A single phenylalanine, set on a helix between a glutamate and a lysine, stood out in a site otherwise made largely of acidic and aliphatic residues. The target was a DUF4314 domain-containing protein from Bacillales, possibly just one domain of it, and the binder was a nanobody. Every structure and binding outcome here was computed, and none was measured.

Target sequence: MRVAKRISDEFKRKIEERKETFKSGARIVVVETIDDPTPLPKGLEGTVRFVDDIGSIHPIWDNGSTLAALLEDKIKLI

Starting nanobody: QVQLQESGGGLVQAGGSLRLSCAASGRTSSIYLMGWFRQAPGTEREFVAAIYIRSGSTYYADSVKGRFTISIDKAKNTVYLQMNSLKPEDTAVYYCAATAGRRGGGVFEYWGQGTQVTVSS

A model of the two together, with the target as the first chain:
Amino acid sequence: MRVAKRISDEFKRKIEERKETFKSGARIVVVETIDDPTPLPKGLEGTVRFVDDIGSIHPIWDNGSTLAALLEDKIKLI
Amino acid sequence: QVQLQESGGGLVQAGGSLRLSCAASGRTSSIYLMGWFRQAPGTEREFVAAIYIRSGSTYYADSVKGRFTISIDKAKNTVYLQMNSLKPEDTAVYYCAATAGRRGGGVFEYWGQGTQVTVSS
Repeated sequence: MRVAKRISDEFKRKIEERKETFKSGARIVVVETIDDPTPLPKGLEGTVRFVDDIGSIHPIWDNGSTLAALLEDKIKLI
Repeated sequence: QVQLQESGGGLVQAGGSLRLSCAASGRTSSIYLMGWFRQAPGTEREFVAAIYIRSGSTYYADSVKGRFTISIDKAKNTVYLQMNSLKPEDTAVYYCAATAGRRGGGVFEYWGQGTQVTVSS
């Protein structure tokens, strides 16, 4: 049952994994440019404020932006 | 500033199918995630399915995976839930929900009024 449960719980597990990885105060970097009318370029760094209940990271980016990084966005700890 | 309207609910026999629709209107350009939740009497509202608007990535609750399919028609700002192999346990009010883009509060901010699905044995 663990395999079937893991597959079925993927959304919740991804959210929980993100909350565990991206703690408040953590430093992060954009891995792939985030396409938005106000884009967040690859290599932009920021500081995590929190991760919300749908897995989006809410940072303060070093360029002053507060745009959230969605669960599907490529973000790494630094 | 976003309005969501569900439709397509009704009464169906176990083993049957229904397709729910959720039309979004208003400031829809900022919506990045839409989904379906359900609530049966005496229970908490539970997650059913979600779709990321841009990527098309989908997620499902364990109880519906393999039976339900979420999809989107971006031109109509409408999300669908195709519900196959329905069971009496699927009986609930189904709510459409949406969250704003990268500038929103990070929760499902917008909710429809719900549509009843009743699955009879």

Numbering runs sequentially along each chain, with no antibody scheme. All substitutions were in the binder, each step building on the running best.

## Step 1: Y52N and G106H

Tyr52 in CDR2 lay against the target's Glu72, while Gly106 in CDR3 grazed its Asp52, Asp53, Ile54 and His58. The double variant seemed, by prediction, to bind less strongly than the starting design. It could not be placed confidently on the target, so neither the lost ring nor the added bulk could be singled out.

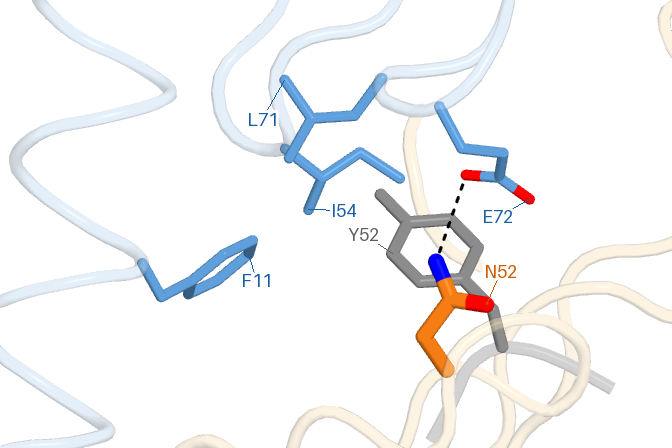
Y52N near target Phe11, Ile54, Leu71 and Glu72, with the old side chain gray, the new one orange and target residues blue. Each close-up shows one of several predicted models, with close polar atoms joined by dashes; the discussion ignores those that don't recur across predictions.

## Step 2: G104A

Gly104 in CDR3 only brushed the target's His58. With alanine introduced, predicted binding stayed about the same, and the glycine was kept. Ala104 found no lasting partner, and gains in CDR2 may have offset losses in CDR3.

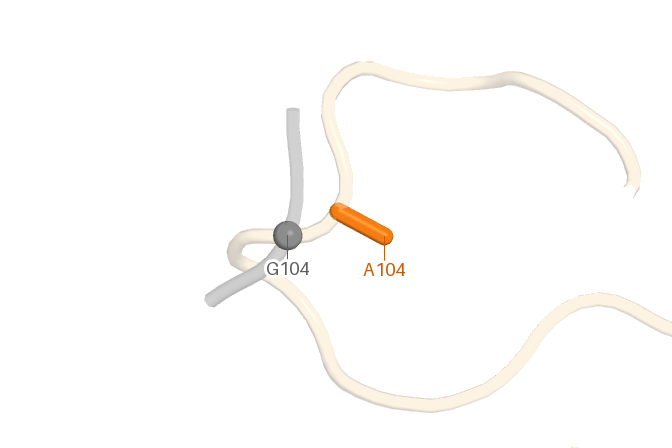
G104A, with no target residue near enough to draw.

## Step 3: Y32F and L33E

In CDR1, Tyr32 rested on the target's Leu70, and Leu33 lightly touched its Ile54. For the binder carrying both substitutions, association was predicted to be disfavored relative to the running best. No reliable pose emerged. A carboxylate beside a greasy isoleucine was a plausible cost, though the missing hydroxyl could also have mattered.

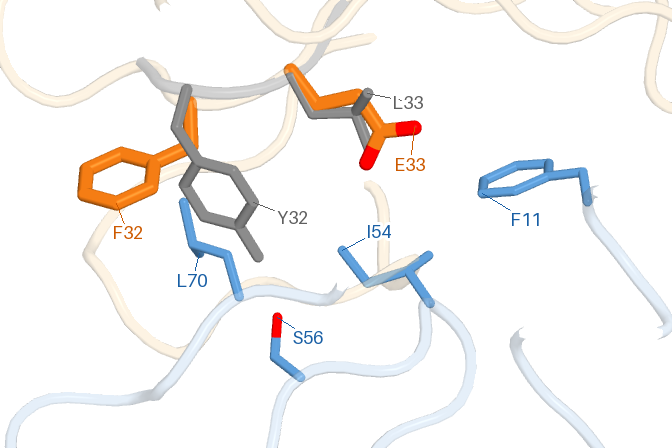
Y32F and L33E laid onto the earlier pose, near target Phe11, Ile54, Ser56 and Leu70.

## Step 4: S57T

Ser57 in CDR2 made only glancing contact with the target's Glu72. Honestly, the mutant looked like an improvement in the model, and it became the running best. Thr57 touched Glu72 just as lightly, so contacts did not explain the gain. Its branched side chain may have steadied the loop.

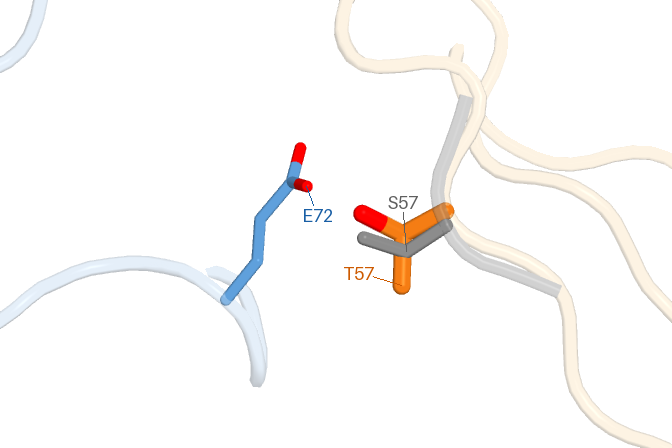
S57T beside target Glu72.

## Step 5: R103N

Arg103 in CDR3 formed a salt bridge with the target's Asp36 and leaned on its Leu67. With R103N in place, the running best was expected to be matched as a binder, and the substitution was not kept. Asn103 held no steady contact, and the binder's Arg54 lost its bridge to target Asp35. Apparently neither ion pair was worth much.

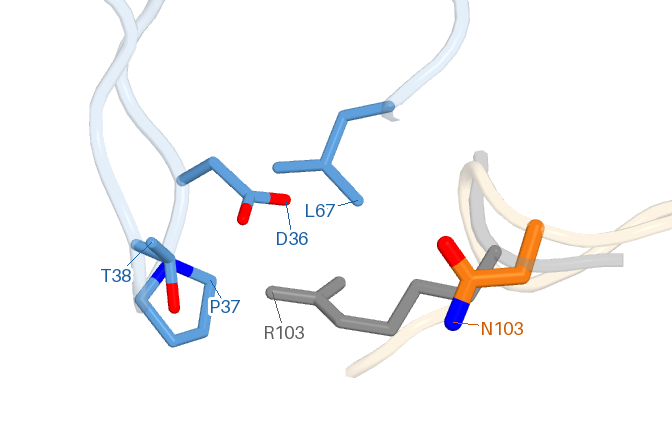
R103N near target Asp36, Pro37, Thr38 and Leu67.

## Step 6: T99I and R103D

Thr99 in CDR3 sat against the target's Ile54, and Arg103 still engaged its Asp36 and Leu67. This variant appeared in the calculations to bind far more strongly, and both substitutions were carried forward.

Ile99 kept the Ile54 contact, while Asp103 merely skimmed Leu67. Elsewhere in the binder, Ser55 gained a backbone hydrogen bond to target Glu72, Arg102 added packing against target Asp36, and Phe108 left Ile54. Isoleucine may have suited its nonpolar partner better, or Asp103 may have helped position Arg102, but neither was tested alone.

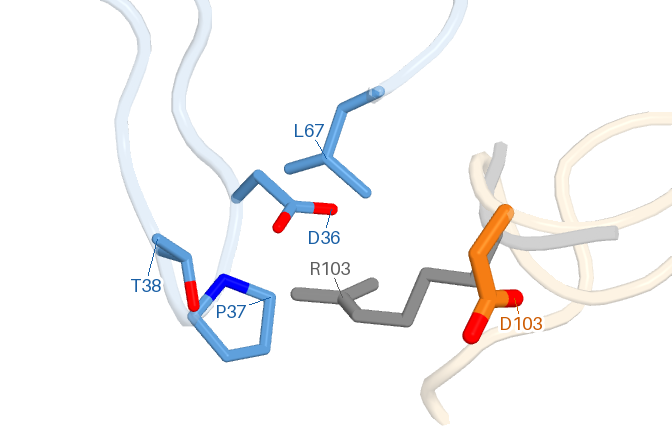
R103D near target Asp36, Pro37, Thr38 and Leu67.

## Step 7: Y59R and G104R

Tyr59 in CDR2 covered the target's Glu10, Phe11 and Leu71, whereas Gly104 hardly reached its His58. Once both arginines were introduced, predicted binding weakened sharply. The model settled on no convincing pose. Arginine probably replaced a ring poorly against phenylalanine and leucine, although Arg104 could have shared the blame.

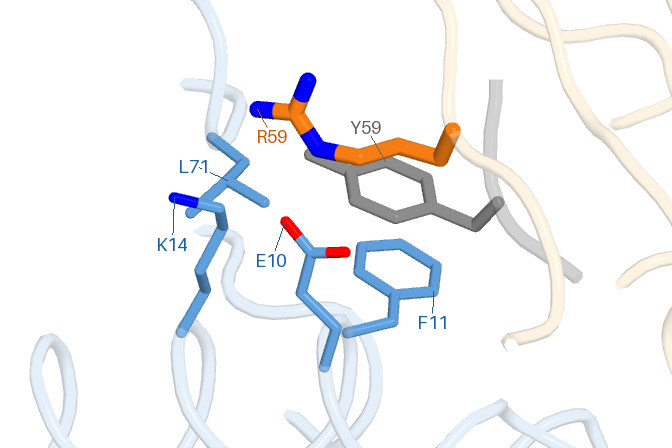
Y59R among target Glu10, Phe11, Lys14 and Leu71.

## Step 8: Y52R and G106V

Tyr52 now contacted both Leu71 and Glu72 of the target, and Gly106 passed close to its Asp52 and Ile54. For this pair, computed association was strongly disfavored relative to the running best, with no trustworthy pose. As in step 1, both positions changed together, so either lost aromatic packing or crowding at the glycine could have been responsible.

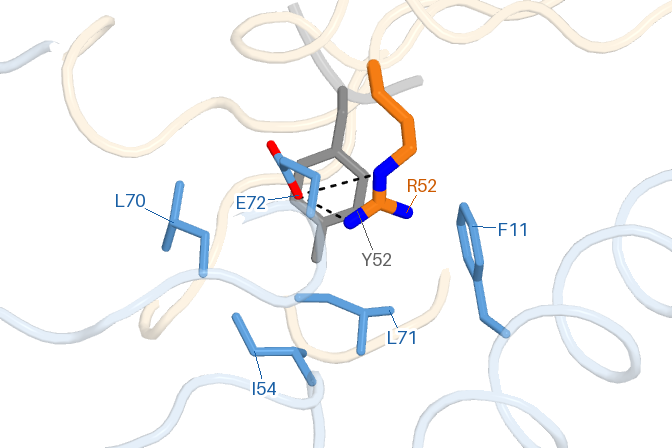
Y52R near target Ile54, Leu70, Leu71 and Glu72.

## Step 9: Y52R and R54A

Next to Tyr52 and its contacts with target Leu71 and Glu72, the binder's Arg54 bridged target Glu72 and Asp73. Frankly, the mutant looked like a big step backward in the prediction. Its placement was uncertain. Moving the positive charge two positions along seemingly could not replace the original ring and salt bridges.

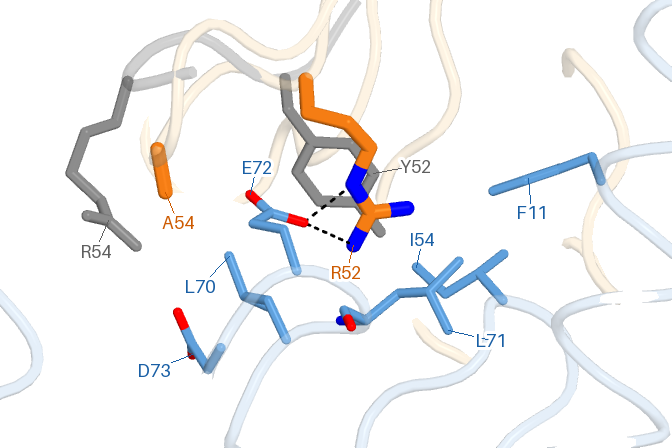
Y52R and R54A near target Leu71, Glu72 and Asp73.

## Step 10: L33Y

Leu33 by now packed against the target's Ile54. If L33Y went ahead, the running best was predicted to remain much the better binder. The variant had no dependable pose, and this time only one substitution could be responsible. Tyrosine was probably too large for the space.

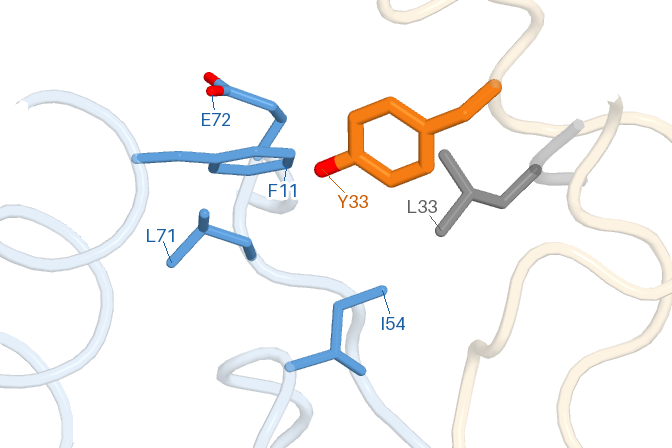
L33Y near target Phe11, Ile54, Leu71 and Glu72.

## Step 11: I99F and G105P

Ile99 nestled against the target's Ile54, and Gly105 in CDR3 grazed its Asp52. It seemed from the modelling that this variant bound far less strongly than the running best.

Phe99 reached both Ile54 and Leu70 on the target, while Pro105 had no stable partner. The binder's Tyr32, Arg54 and Phe108 gained contacts, but Leu33 lost its packing and Ser55 its backbone hydrogen bond. The new contacts did not account for the drop. The ring may have shifted the interface, or proline may have distorted the loop.

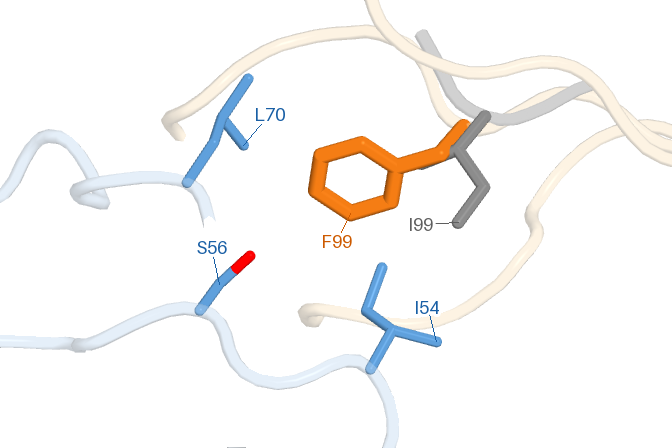
I99F near target Ile54, Ser56 and Leu70.

## Step 12: A50N and G105N

Ala50 in CDR2 scarcely touched the target's Phe11, and Gly105 just reached its Asp52. With the two asparagines introduced, predicted binding improved, and this became the running best.

Asn50 packed against Phe11, while Asn105 brushed target Asp52 and His58. The binder's Phe47 let go of Phe11, and Leu33 of Ile54. The longer side chain at 50 may have filled a gap, but its share of the gain was not isolated.

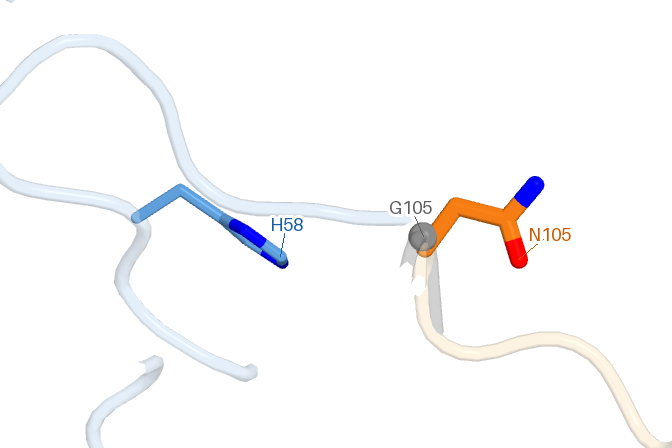
G105N beside target His58.

## Step 13: R54P

Arg54 lay along the target's Glu72 and paired with both that residue and Asp73. For the binder carrying R54P, modelled association was heavily disfavored. Pro54 made no steady contact. The binder's Ser55 lost its backbone hydrogen bond and Asp62 left target Asp9, though Phe108 picked up target Val3. Proline removed the charge and probably bent the loop as well.

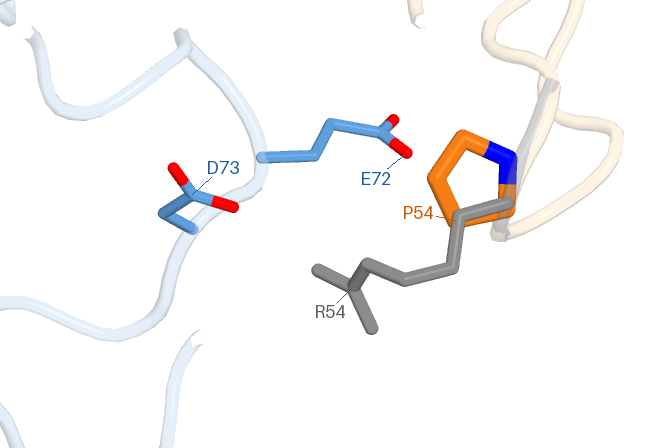
R54P near target Glu72 and Asp73.

## Step 14: Y59F and R102P

Tyr59 spanned the target's Glu10, Phe11, Lys14 and Leu71. Arg102 in CDR3 bridged target Asp36 and Asp73, packed on Leu67 and Leu70, and hydrogen-bonded to the Ala68 backbone. In truth, the mutant looked like a major predicted setback, and it had no confident placement. Proline, lacking both charge and backbone NH, was the likelier cause, but Y59F was not tested separately.

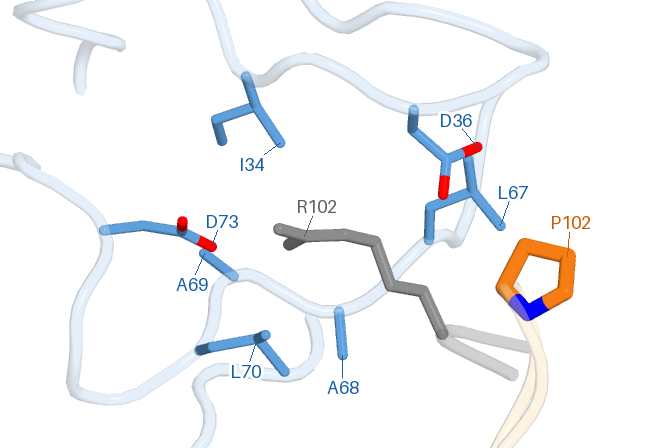
R102P laid onto the earlier pose, near target Asp36, Leu67, Ala68, Leu70 and Asp73.

## Step 15: R102G

Here only Arg102 changed, with its hold on the target's two aspartates, two leucines and Ala68. Had R102G gone ahead, the running best was expected to be by far the better binder. No clear pose was found. Glycine could still offer backbone hydrogen bonds, suggesting that these alone were insufficient.

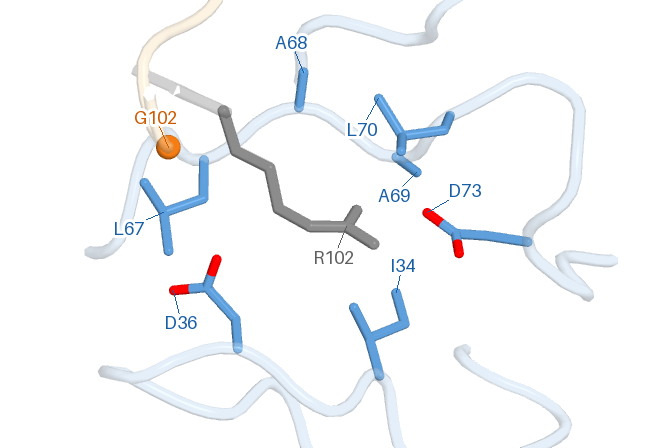
R102G laid onto the earlier pose, near target Asp36, Leu67, Ala68, Leu70 and Asp73.

## Step 16: R102M

Methionine replaced the same arginine, which lay against target Leu67 and Leu70 while pairing with Asp36 and Asp73. The variant seemed, as computed, to bind far less strongly, and its pose was unresolved. Methionine offered a long nonpolar chain, so the missing charged, hydrogen-bonding tip was the likely problem.

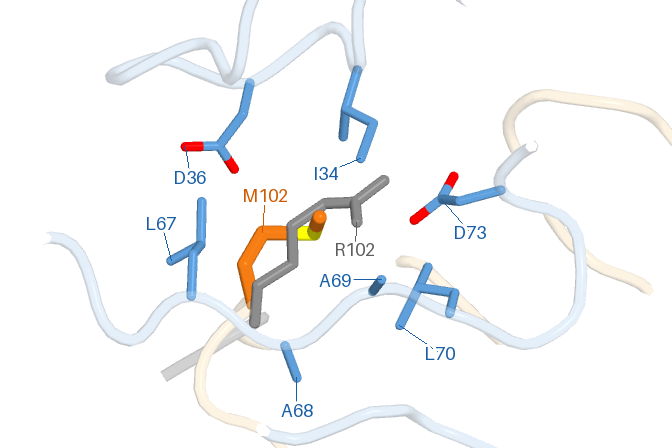
R102M among target Asp36, Leu67, Ala68, Leu70 and Asp73.

## Step 17: Y32V and Y52I

Tyr32 rested on the target's Leu70, and Tyr52 on its Glu72. When both substitutions were introduced, predicted binding weakened greatly, leaving no credible pose. Short branched side chains may not have reached the surfaces the rings covered, though the two effects could not be separated.

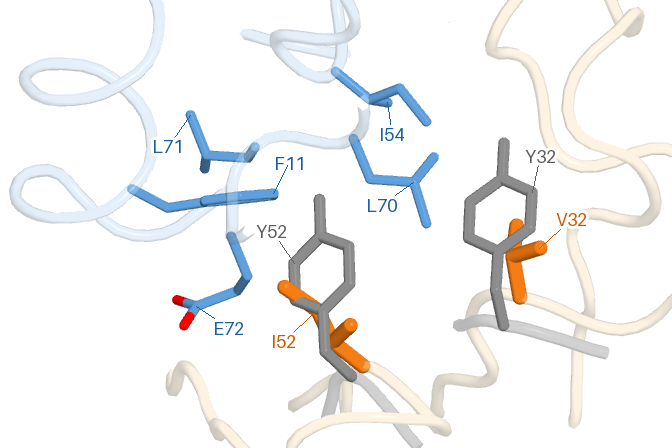
Y52I and Y32V near target Ile54, Leu70, Leu71 and Glu72.

## Step 18: R102V

Valine took the place of Arg102, the partner of target Asp36, Leu67, Ala68, Leu70 and Asp73. Association was predicted to be strongly disfavored relative to the running best, again without a settled pose. Like glycine and methionine, valine could not pair with the aspartates, which probably explained all three results.

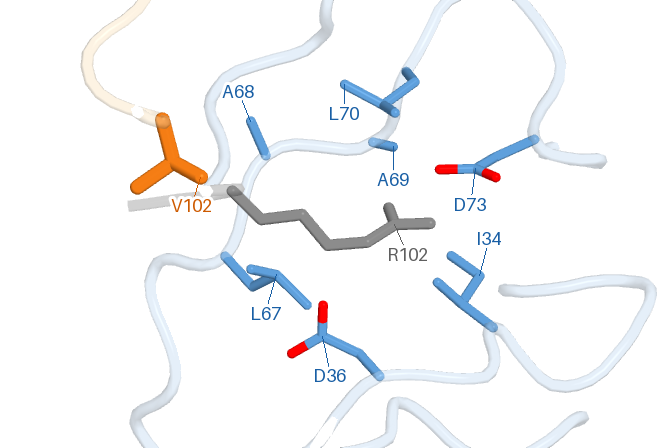
R102V among target Asp36, Leu67, Ala68, Leu70 and Asp73.

## What the predictions favored

The best design came from step 12 and carried A50N, S57T, T99I, R103D and G105N. It was predicted to bind far better than the start, with a confidently modelled interface.

Final nanobody: QVQLQESGGGLVQAGGSLRLSCAASGRTSSIYLMGWFRQAPGTEREFVANIYIRSGTTYYADSVKGRFTISIDKAKNTVYLQMNSLKPEDTAVYYCAAIAGRDGNGVFEYWGQGTQVTVSS

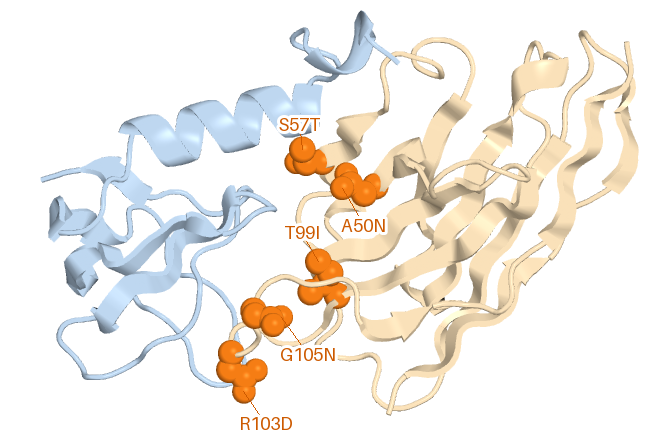
The whole final complex, with the target pale blue, the binder pale orange and side chains that differ from the start as orange spheres.

Above all, the predictions favored arginine at binder position 102, bridging target Asp36 and Asp73 while packing on Leu67 and Leu70. They also favored Arg54, facing the target's Glu72 and Asp73, with Ser55 hydrogen-bonding to Glu72. Positive charge needed precise placement, since the neighboring Arg103 was dispensable.

Tyrosines at binder positions 32, 52 and 59 covered target Leu70, Glu72 and the Phe11 patch respectively, though they were only ever changed in pairs with other substitutions. The binder's Asn50 also met Phe11, while framework Asp62 and Lys65 met target Asp9 and Glu10. Thr57, Ile99, Asp103 and Asn105 came with predicted gains despite making no firm contacts in the final model.

The changes to avoid were uncharged residues at 102, proline at 54 and a bulky ring at 33. With less certainty, the predictions also argued against replacing the three tyrosines, enlarging Gly106, or combining Phe99 with Pro105.